# Fitting a minibinder to a ricin B lectin domain

The surface this binder covers is a patchwork of strands and loops, where tryptophan, phenylalanine and proline rings lie alongside asparagines and charged side chains. It belongs to our target, a ricin B lectin domain-containing protein from Marasmius oreades.

The target sequence is: MPLESGDYFILAAHTPGHIYPVARMNDAYPQPVLKYNKAVRPEIATWEVKSLSDTNTYYLYNGGKPAACMNNFVWLNETQQVWRIEPASDEGKFIILSEDRKFGWVAPDGEDAIECRDNVEPSLFEIYAADT

The starting design, a helical minibinder of 78 residues, is: SSEEYALEYFSAFLRAFAEAMPLFSPELREKLSRKLIKILVDYLRAMDEAETEEEIEKAAKKFEKKMEELAKEIEEAA

In silico complex, binder last:
């Protein structure tokens, strides 16, 4: 079922436990998007998901700044990018891809930046409504 | 505060970094980006663990030193 526009939490789901939020660091831009190995303030973990006309296509924002792939990492800055958020074969999990499906979000094992890479299997994420 | 100053420096550096990236191969862009991100993540971790003003200042000075080293590496590669 496609995500509706709204506010969400995104959690890395490929490591043991799924309380590992994907979030910004602070309010200084530009910045990379991180996967944390701990709970963080809901404010920095809240993603505004804006659905587009094509099925399963979205803009993603955190702290009012759009997420885009730059140099194989996901950054929050001024560049808007269309993302695909598609259900994975695992029930209740998603993959996040570039519009052409060539790049996907890859979550590191440790606390570190989310990558956007080609030719690598994308990581699994759980996505929950954050509101309300 | 030293944390606010360090993050302002990071933001200015990143803008200069983005301007320089078209000069480099995709492989070098990724390598330099990974170094930059490691410096930032190490700084954030050190700030999370810091309990005293001395530890906070030490983390900020290390961050600034590492950023200066990276800036020099970028300059030499260009």
């Amino acid at each position: 079922m496609p995500l509706e526009s709204g506010d969400y939490f995104i959690l890395a789901a490929h490591t043991p436990g799924h309380i590992y939020p994907v979030a910004r660091m602070n309010d200084a831009y530009p910045q990379p998007v991180l996967k944390y190995n701990k709970a963080v303030r809901p404010e920095i973990a809240t993603w505004e998901v804006k659905s587009l006309s094509d099925t399963n296509t979205y803009y993603l924002y955190n702290g009012g700044k759009p997420a885009a792939c730059m140099n194989n990492f996901v950054w929050l800055n001024e560049t808007q990018q269309v993302w695909r958020i598609e259900p994975a074969s695992d029930e209740g999990k998603f993959i996040i891809l570039s519009e052409d499906r060539k790049f996907g979000w890859v979550a590191p094992d440790g606390e570190d930046a989310i990558e956007c890479r080609d030719n690598v299997e994308p990581s699994l994420f759980e996505i929950y409504a954050a509101d309300t | 505060s030293s944390e606010e100053y360090a993050l302002e420096y990071f933001s200015a550096f990143l803008r200069a970094f983005a301007e320089a990236m078209p000069l480099f191969s995709p492989e070098l862009r990724e390598k330099l980006s990974r170094k930059l991100i490691k410096i930032l993540v190490d700084y954030l971790r050190a700030m999370d663990e810091a309990e005293t003003e001395e530890e906070i200042e030490k983390a900020a000075k290390k961050f600034e030193k590492k950023m200066e080293e990276l800036a020099k590496e970028i300059e030499e590669a260009a």

None of these binders has been made or tested, and every structure and binding effect is a prediction.

At the start, the binder's first helix lies along target Ala28 to Pro30, while its second crosses target Pro32, Phe73 and Trp75. Each mutant is built from the best design so far and compared with it, and substitutions always refer to the binder.

## R29Y and E30T

Before I put R29Y and E30T on the order sheet, tell me: do they hurt binding? Yes, predicted binding suffers.

On the second helix, Tyr29 and Thr30 form hydrogen bonds to target Asn71 and Asn72, respectively. However, the salt bridge from binder Glu30 to target Arg117 disappears and the binder shifts. The new bonds may be poor compensation for that charge pair, and the starting design stays.

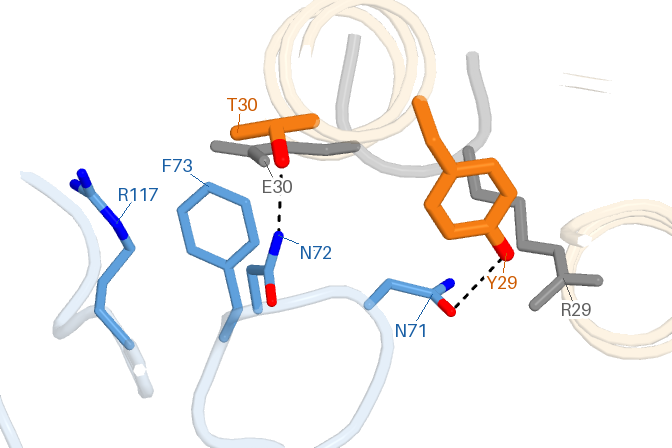
E30T and R29Y, with old side chains in gray, new ones in orange, and target Asn71, Asn72, Phe73 and Arg117 in blue. The close-ups each come from a single predicted structure, whose polar contacts are dashed; some don't hold up in repeat predictions, and the text doesn't count them.

## F17I, S33G, R34H and L44E

Can you tell me whether binding gets worse or better with F17I, S33G, R34H and L44E? Far worse, the prediction says.

No reliable complex emerges, so we can reason only from the old contacts. Binder Ser33 and Arg34 rest on target Phe73, and Arg34 pairs with target Glu115. Glycine tends to loosen a helix and histidine is mostly uncharged, so either could contribute.

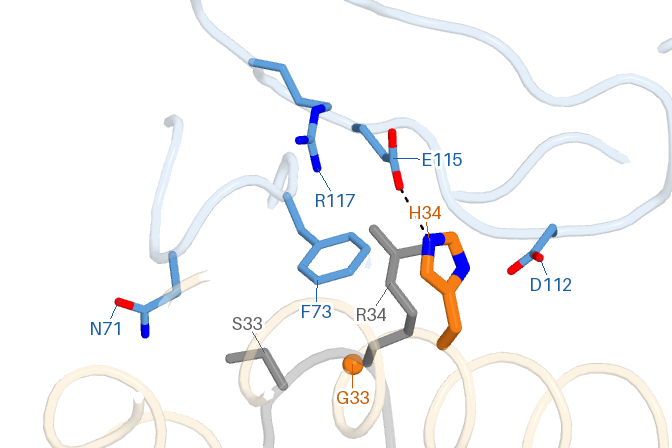
R34H and S33G with target Phe73, Glu115 and Arg117.

## F10H, L14Y, E30R and L44I

Is complex formation favoured or disfavoured by F10H, L14Y, E30R and L44I? Disfavoured, as modelled.

On the first helix, His10 gains a hydrogen bond to the backbone of target Pro30, and Tyr14 reaches target Met70. But binder Arg30 cannot pair with target Arg117 as glutamate does, and this charge reversal may outweigh the gains.

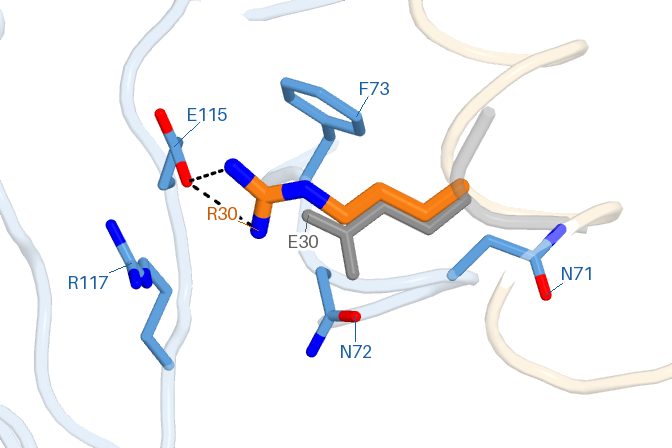
E30R with target Asn72, Glu115 and Arg117.

## L14W, R29K, R34Q and L40Y

Before I order L14W, R29K, R34Q and L40Y together, do they hurt binding? Yes, predicted binding suffers badly.

Binder Trp14 and Lys29 keep their predecessors' partners. Gln34 still lies against target Phe73 but loses the salt bridge to Glu115, while binder position 40 trades target Met25 and Pro32 for Val22. The missing charge is one plausible cause.

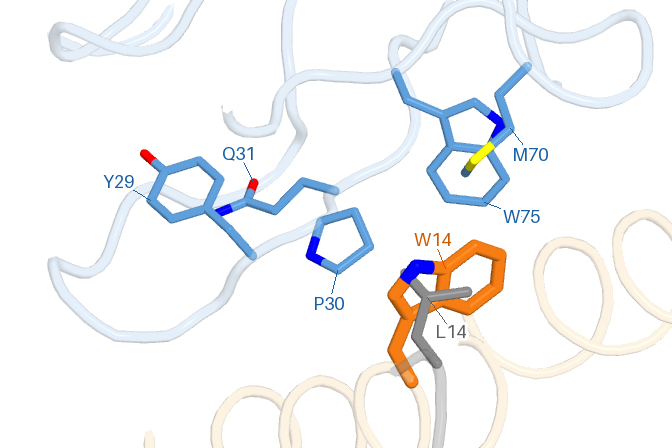
L14W with target Pro30, Met70 and Trp75.

## S11M, L14I, I37V and L40I

Does binding get worse or better with S11M, L14I, I37V and L40I? Worse, according to the prediction.

Binder Met11 cannot make serine's hydrogen bond to the backbone of target Tyr29. Ile14 loses touch with target Trp75, and the shorter Val37 with target Ala113. Even similar hydrophobic side chains differ in reach, which may matter here.

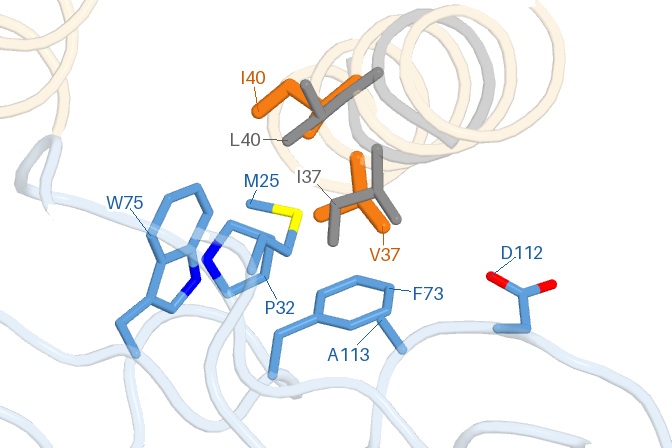
I37V and L40I with target Met25, Pro32, Phe73, Trp75 and Ala113.

## L7V

Is complex formation favoured or disfavoured by L7V? Neither; predicted binding is about the same.

Shortening this first-helix side chain removes its contact with target Ala28. Binder Phe10 picks up that contact, perhaps compensating, and the starting design remains the best so far.

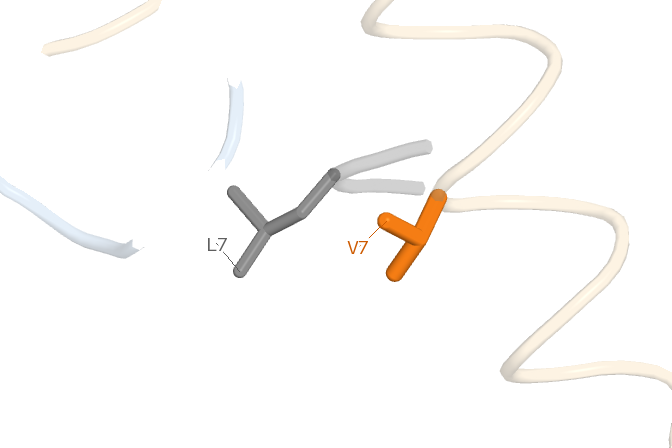
L7V, with the old binder laid onto the new pose.

## R34A

Before R34A goes on the order sheet, tell me: does it hurt binding? Yes, binding is predicted to suffer.

Binder Ala34 still touches target Phe73, but the salt bridge to target Glu115 is gone, as is binder Ser11's hydrogen bond. This lone substitution suggests that arginine's charge is useful, despite the positive target Arg117 nearby.

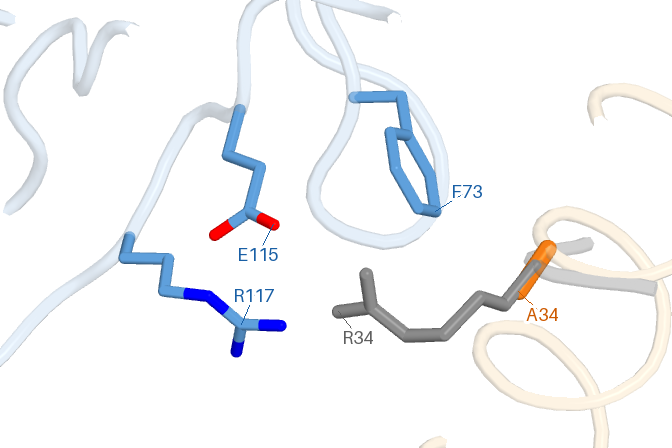
R34A with target Phe73, Glu115 and Arg117.

## L7F, R34F, I37M and L40E

Can you tell me, please, whether L7F, R34F, I37M and L40E make binding worse or better? Much worse, by prediction.

The binder cannot be placed with confidence. Besides removing the charge of Arg34, this mutant puts a carboxylate where binder Leu40 meets target Met25 and Pro32, a nonpolar setting that probably suits it poorly.

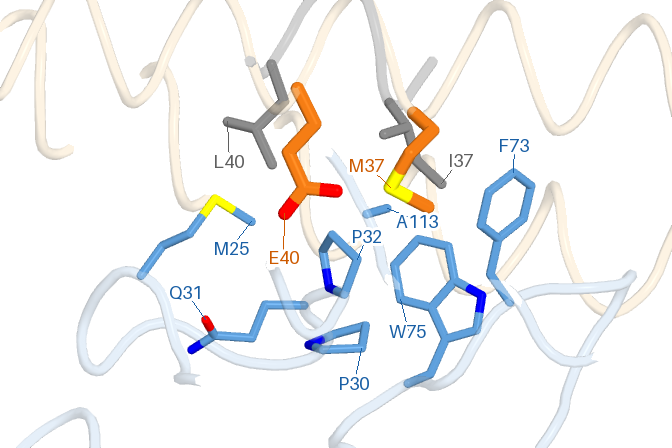
I37M and L40E with target Met25, Pro32, Phe73 and Trp75.

## R45Q

Does R45Q favour or disfavour complex formation? It is predicted to favour it, and this mutant becomes the best design so far.

Arg45, on the second helix, donates a hydrogen bond to the backbone of target Glu111, whereas glutamine only grazes that residue. Binder Phe10 gains a contact with target Met25, but others are lost. The contacts do not readily explain the improvement.

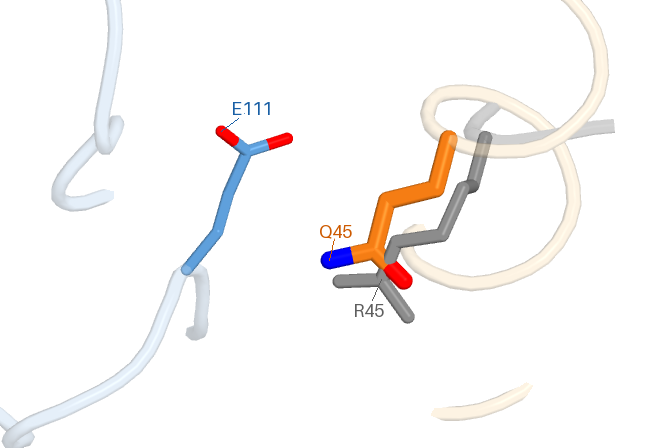
R45Q with target Glu111.

## S11V, E30Q, R34M and Q45S

Before I order S11V, E30Q, R34M and Q45S, should I expect them to hurt binding? Yes, predicted binding falls sharply.

There is no dependable binding arrangement to inspect. Neutral side chains at binder positions 30 and 34 cannot keep the salt bridges to target Arg117 and Glu115, a likely part of the loss.

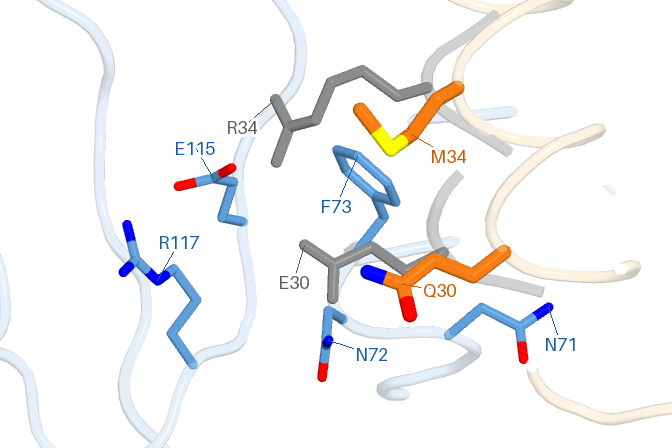
E30Q and R34M with target Phe73, Glu115 and Arg117.

## K38R and L40Y

Is binding worse or better with K38R and L40Y? Better, as computed, and both are carried forward with R45Q.

On the second helix, Lys38 has no lasting partner, but arginine's broad charged group reaches the backbone of target Glu111 and forms a salt bridge with target Asp112. Binder Tyr40 keeps target Pro32 and exchanges Met25 for Leu34. Either substitution could be responsible, and L40Y also appears in an earlier, much poorer mutant.

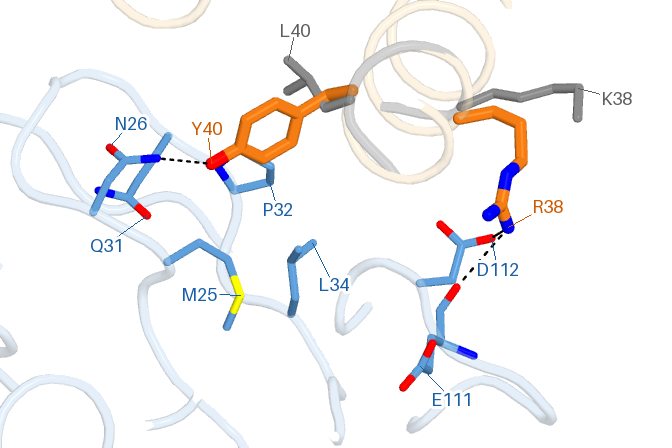
L40Y and K38R with target Pro32, Leu34, Glu111 and Asp112.

## F17L, R38H, Y40M and V41A

Is complex formation favoured or disfavoured by F17L, R38H, Y40M and V41A? Strongly disfavoured, in the model.

Binder His38 offers target Asp112 a hydrogen bond in place of a salt bridge, while Met40 and Ala41 largely give up target Leu34. The binder shifts and loses contacts with target Tyr36, suggesting that this stretch of the second helix is less well anchored.

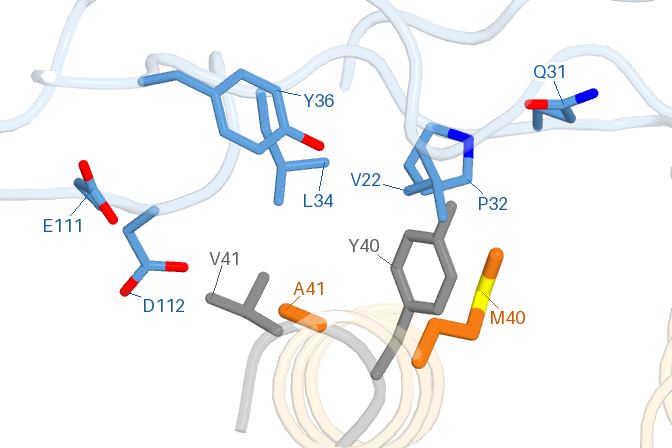
Y40M and V41A with target Val22, Pro32, Leu34 and Tyr36.

## L7V on the new background

Before I add L7V to the order sheet now, does it hurt binding? Yes, this time predicted binding suffers.

Here binder Leu7 has no persistent contact, and valine gains one with target Ala28. Farther away, binder Tyr40 loses target Leu34, which may contribute, though the local contacts offer no explanation. A neutral substitution need not stay neutral as the design changes.

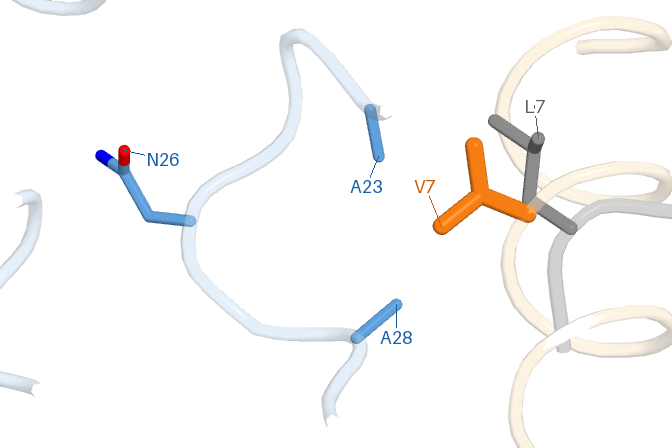
L7V with target Ala23, Asn26 and Ala28.

## S11A and E30K

Can you tell me whether binding gets worse or better with S11A and E30K? It is expected to get far worse.

The modelling finds no convincing placement. In the best design so far, binder Ser11 only brushes the target, so suspicion falls on Lys30, which puts a positive charge where glutamate pairs with target Arg117.

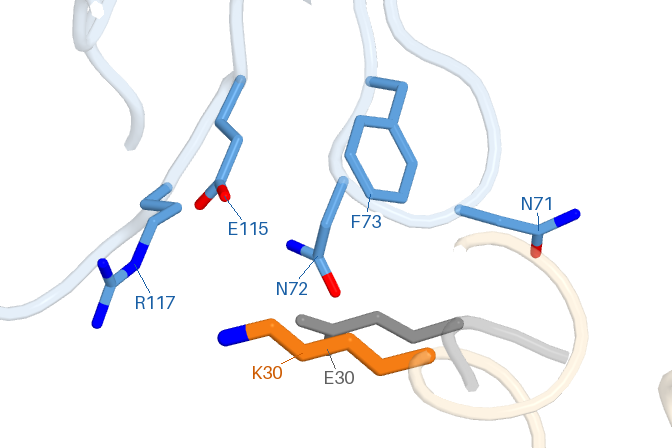
E30K with target Asn72, Glu115 and Arg117.

## L7F, F10L, E30M and D48Q

Do L7F, F10L, E30M and D48Q favour or disfavour the complex? They are predicted to disfavour it heavily.

Binder Met30 lies against target Asn72, Phe73, Glu115 and Arg117 but cannot form a salt bridge. The binder shifts, and its position 48 leaves target Tyr36 and Lys38 for Ala23. Extra packing seems unable to replace the lost polar interactions.

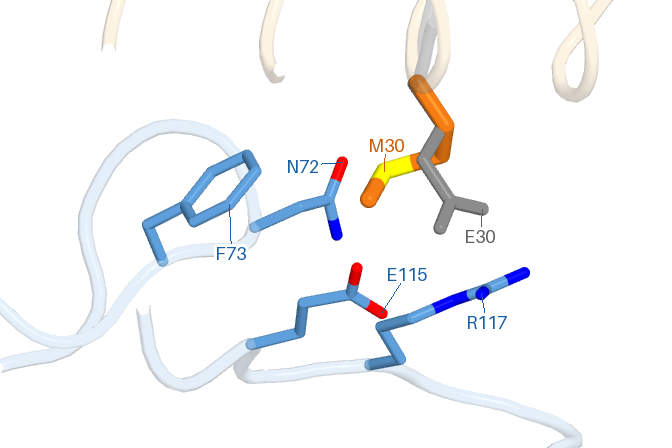
E30M with target Asn72, Phe73, Glu115 and Arg117, the old binder laid onto the new pose.

## L7V, E8R, L14M and K62E

Before I put L7V, E8R, L14M and K62E on the order sheet, do they hurt binding? No, they are predicted to help, and all are kept.

Flexible binder Met14 retains target Pro30 and Trp75 and adds Met70, while binder Phe10 also reaches Trp75. Val7 meets target Ala28, Arg8 only skims it, and Glu62 on the third helix has no stable target partner. Better first-helix packing is a reasonable explanation, but no single substitution can take the credit.

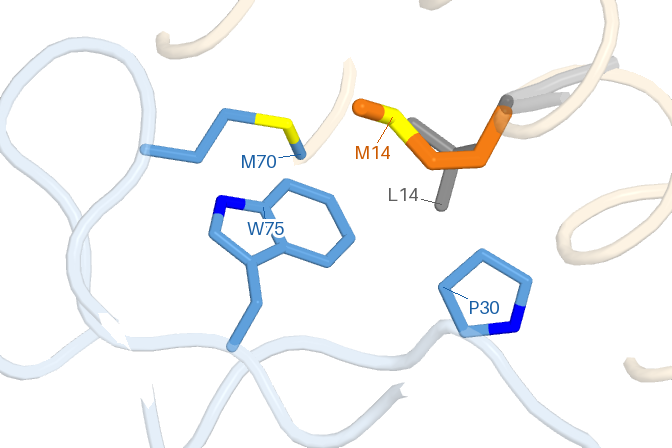
L14M with target Pro30, Met70 and Trp75.

## What this target wants from a binder

The best design overall carries L7V, E8R, L14M, K38R, L40Y, R45Q and K62E. It is predicted to bind far better than the start, with a confidently modelled interface.

Its sequence is: SSEEYAVRYFSAFMRAFAEAMPLFSPELREKLSRKLIRIYVDYLQAMDEAETEEEIEKAAKEFEKKMEELAKEIEEAA

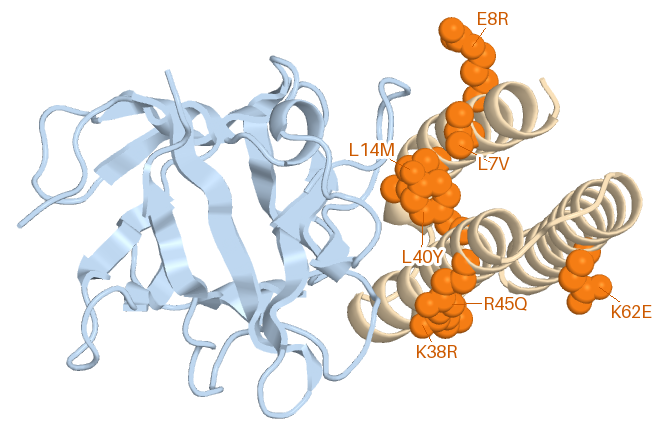
The whole final complex, with the target pale blue, the binder pale orange and side chains that differ from the start as orange spheres.

The predictions favour a hydrophobic centre, with binder Phe10, Met14 and Ile37 around target Trp75 and neighbouring nonpolar residues. Binder Tyr40 and Val41 extend that packing over target Pro32 and Leu34. Farther along, binder Leu44, Gln45 and Asp48 meet target Tyr36, and Asp48 pairs with target Lys38. At position 45, neutral glutamine is favoured over arginine.

Around this centre they favour matched charges: binder Glu30 with target Arg117, binder Arg34 with target Glu115, and binder Arg38 with target Asp112. Of these, only Arg34 is supported by a lone substitution, though every mutant that replaces Glu30 also fares worse.

The predictions argue against neutralizing or reversing those charges and, more tentatively, against shrinking binder Ile37 or Val41 or placing a charge at position 40. They also reward judging each substitution in its current background, since an added contact alone does not ensure better predicted binding.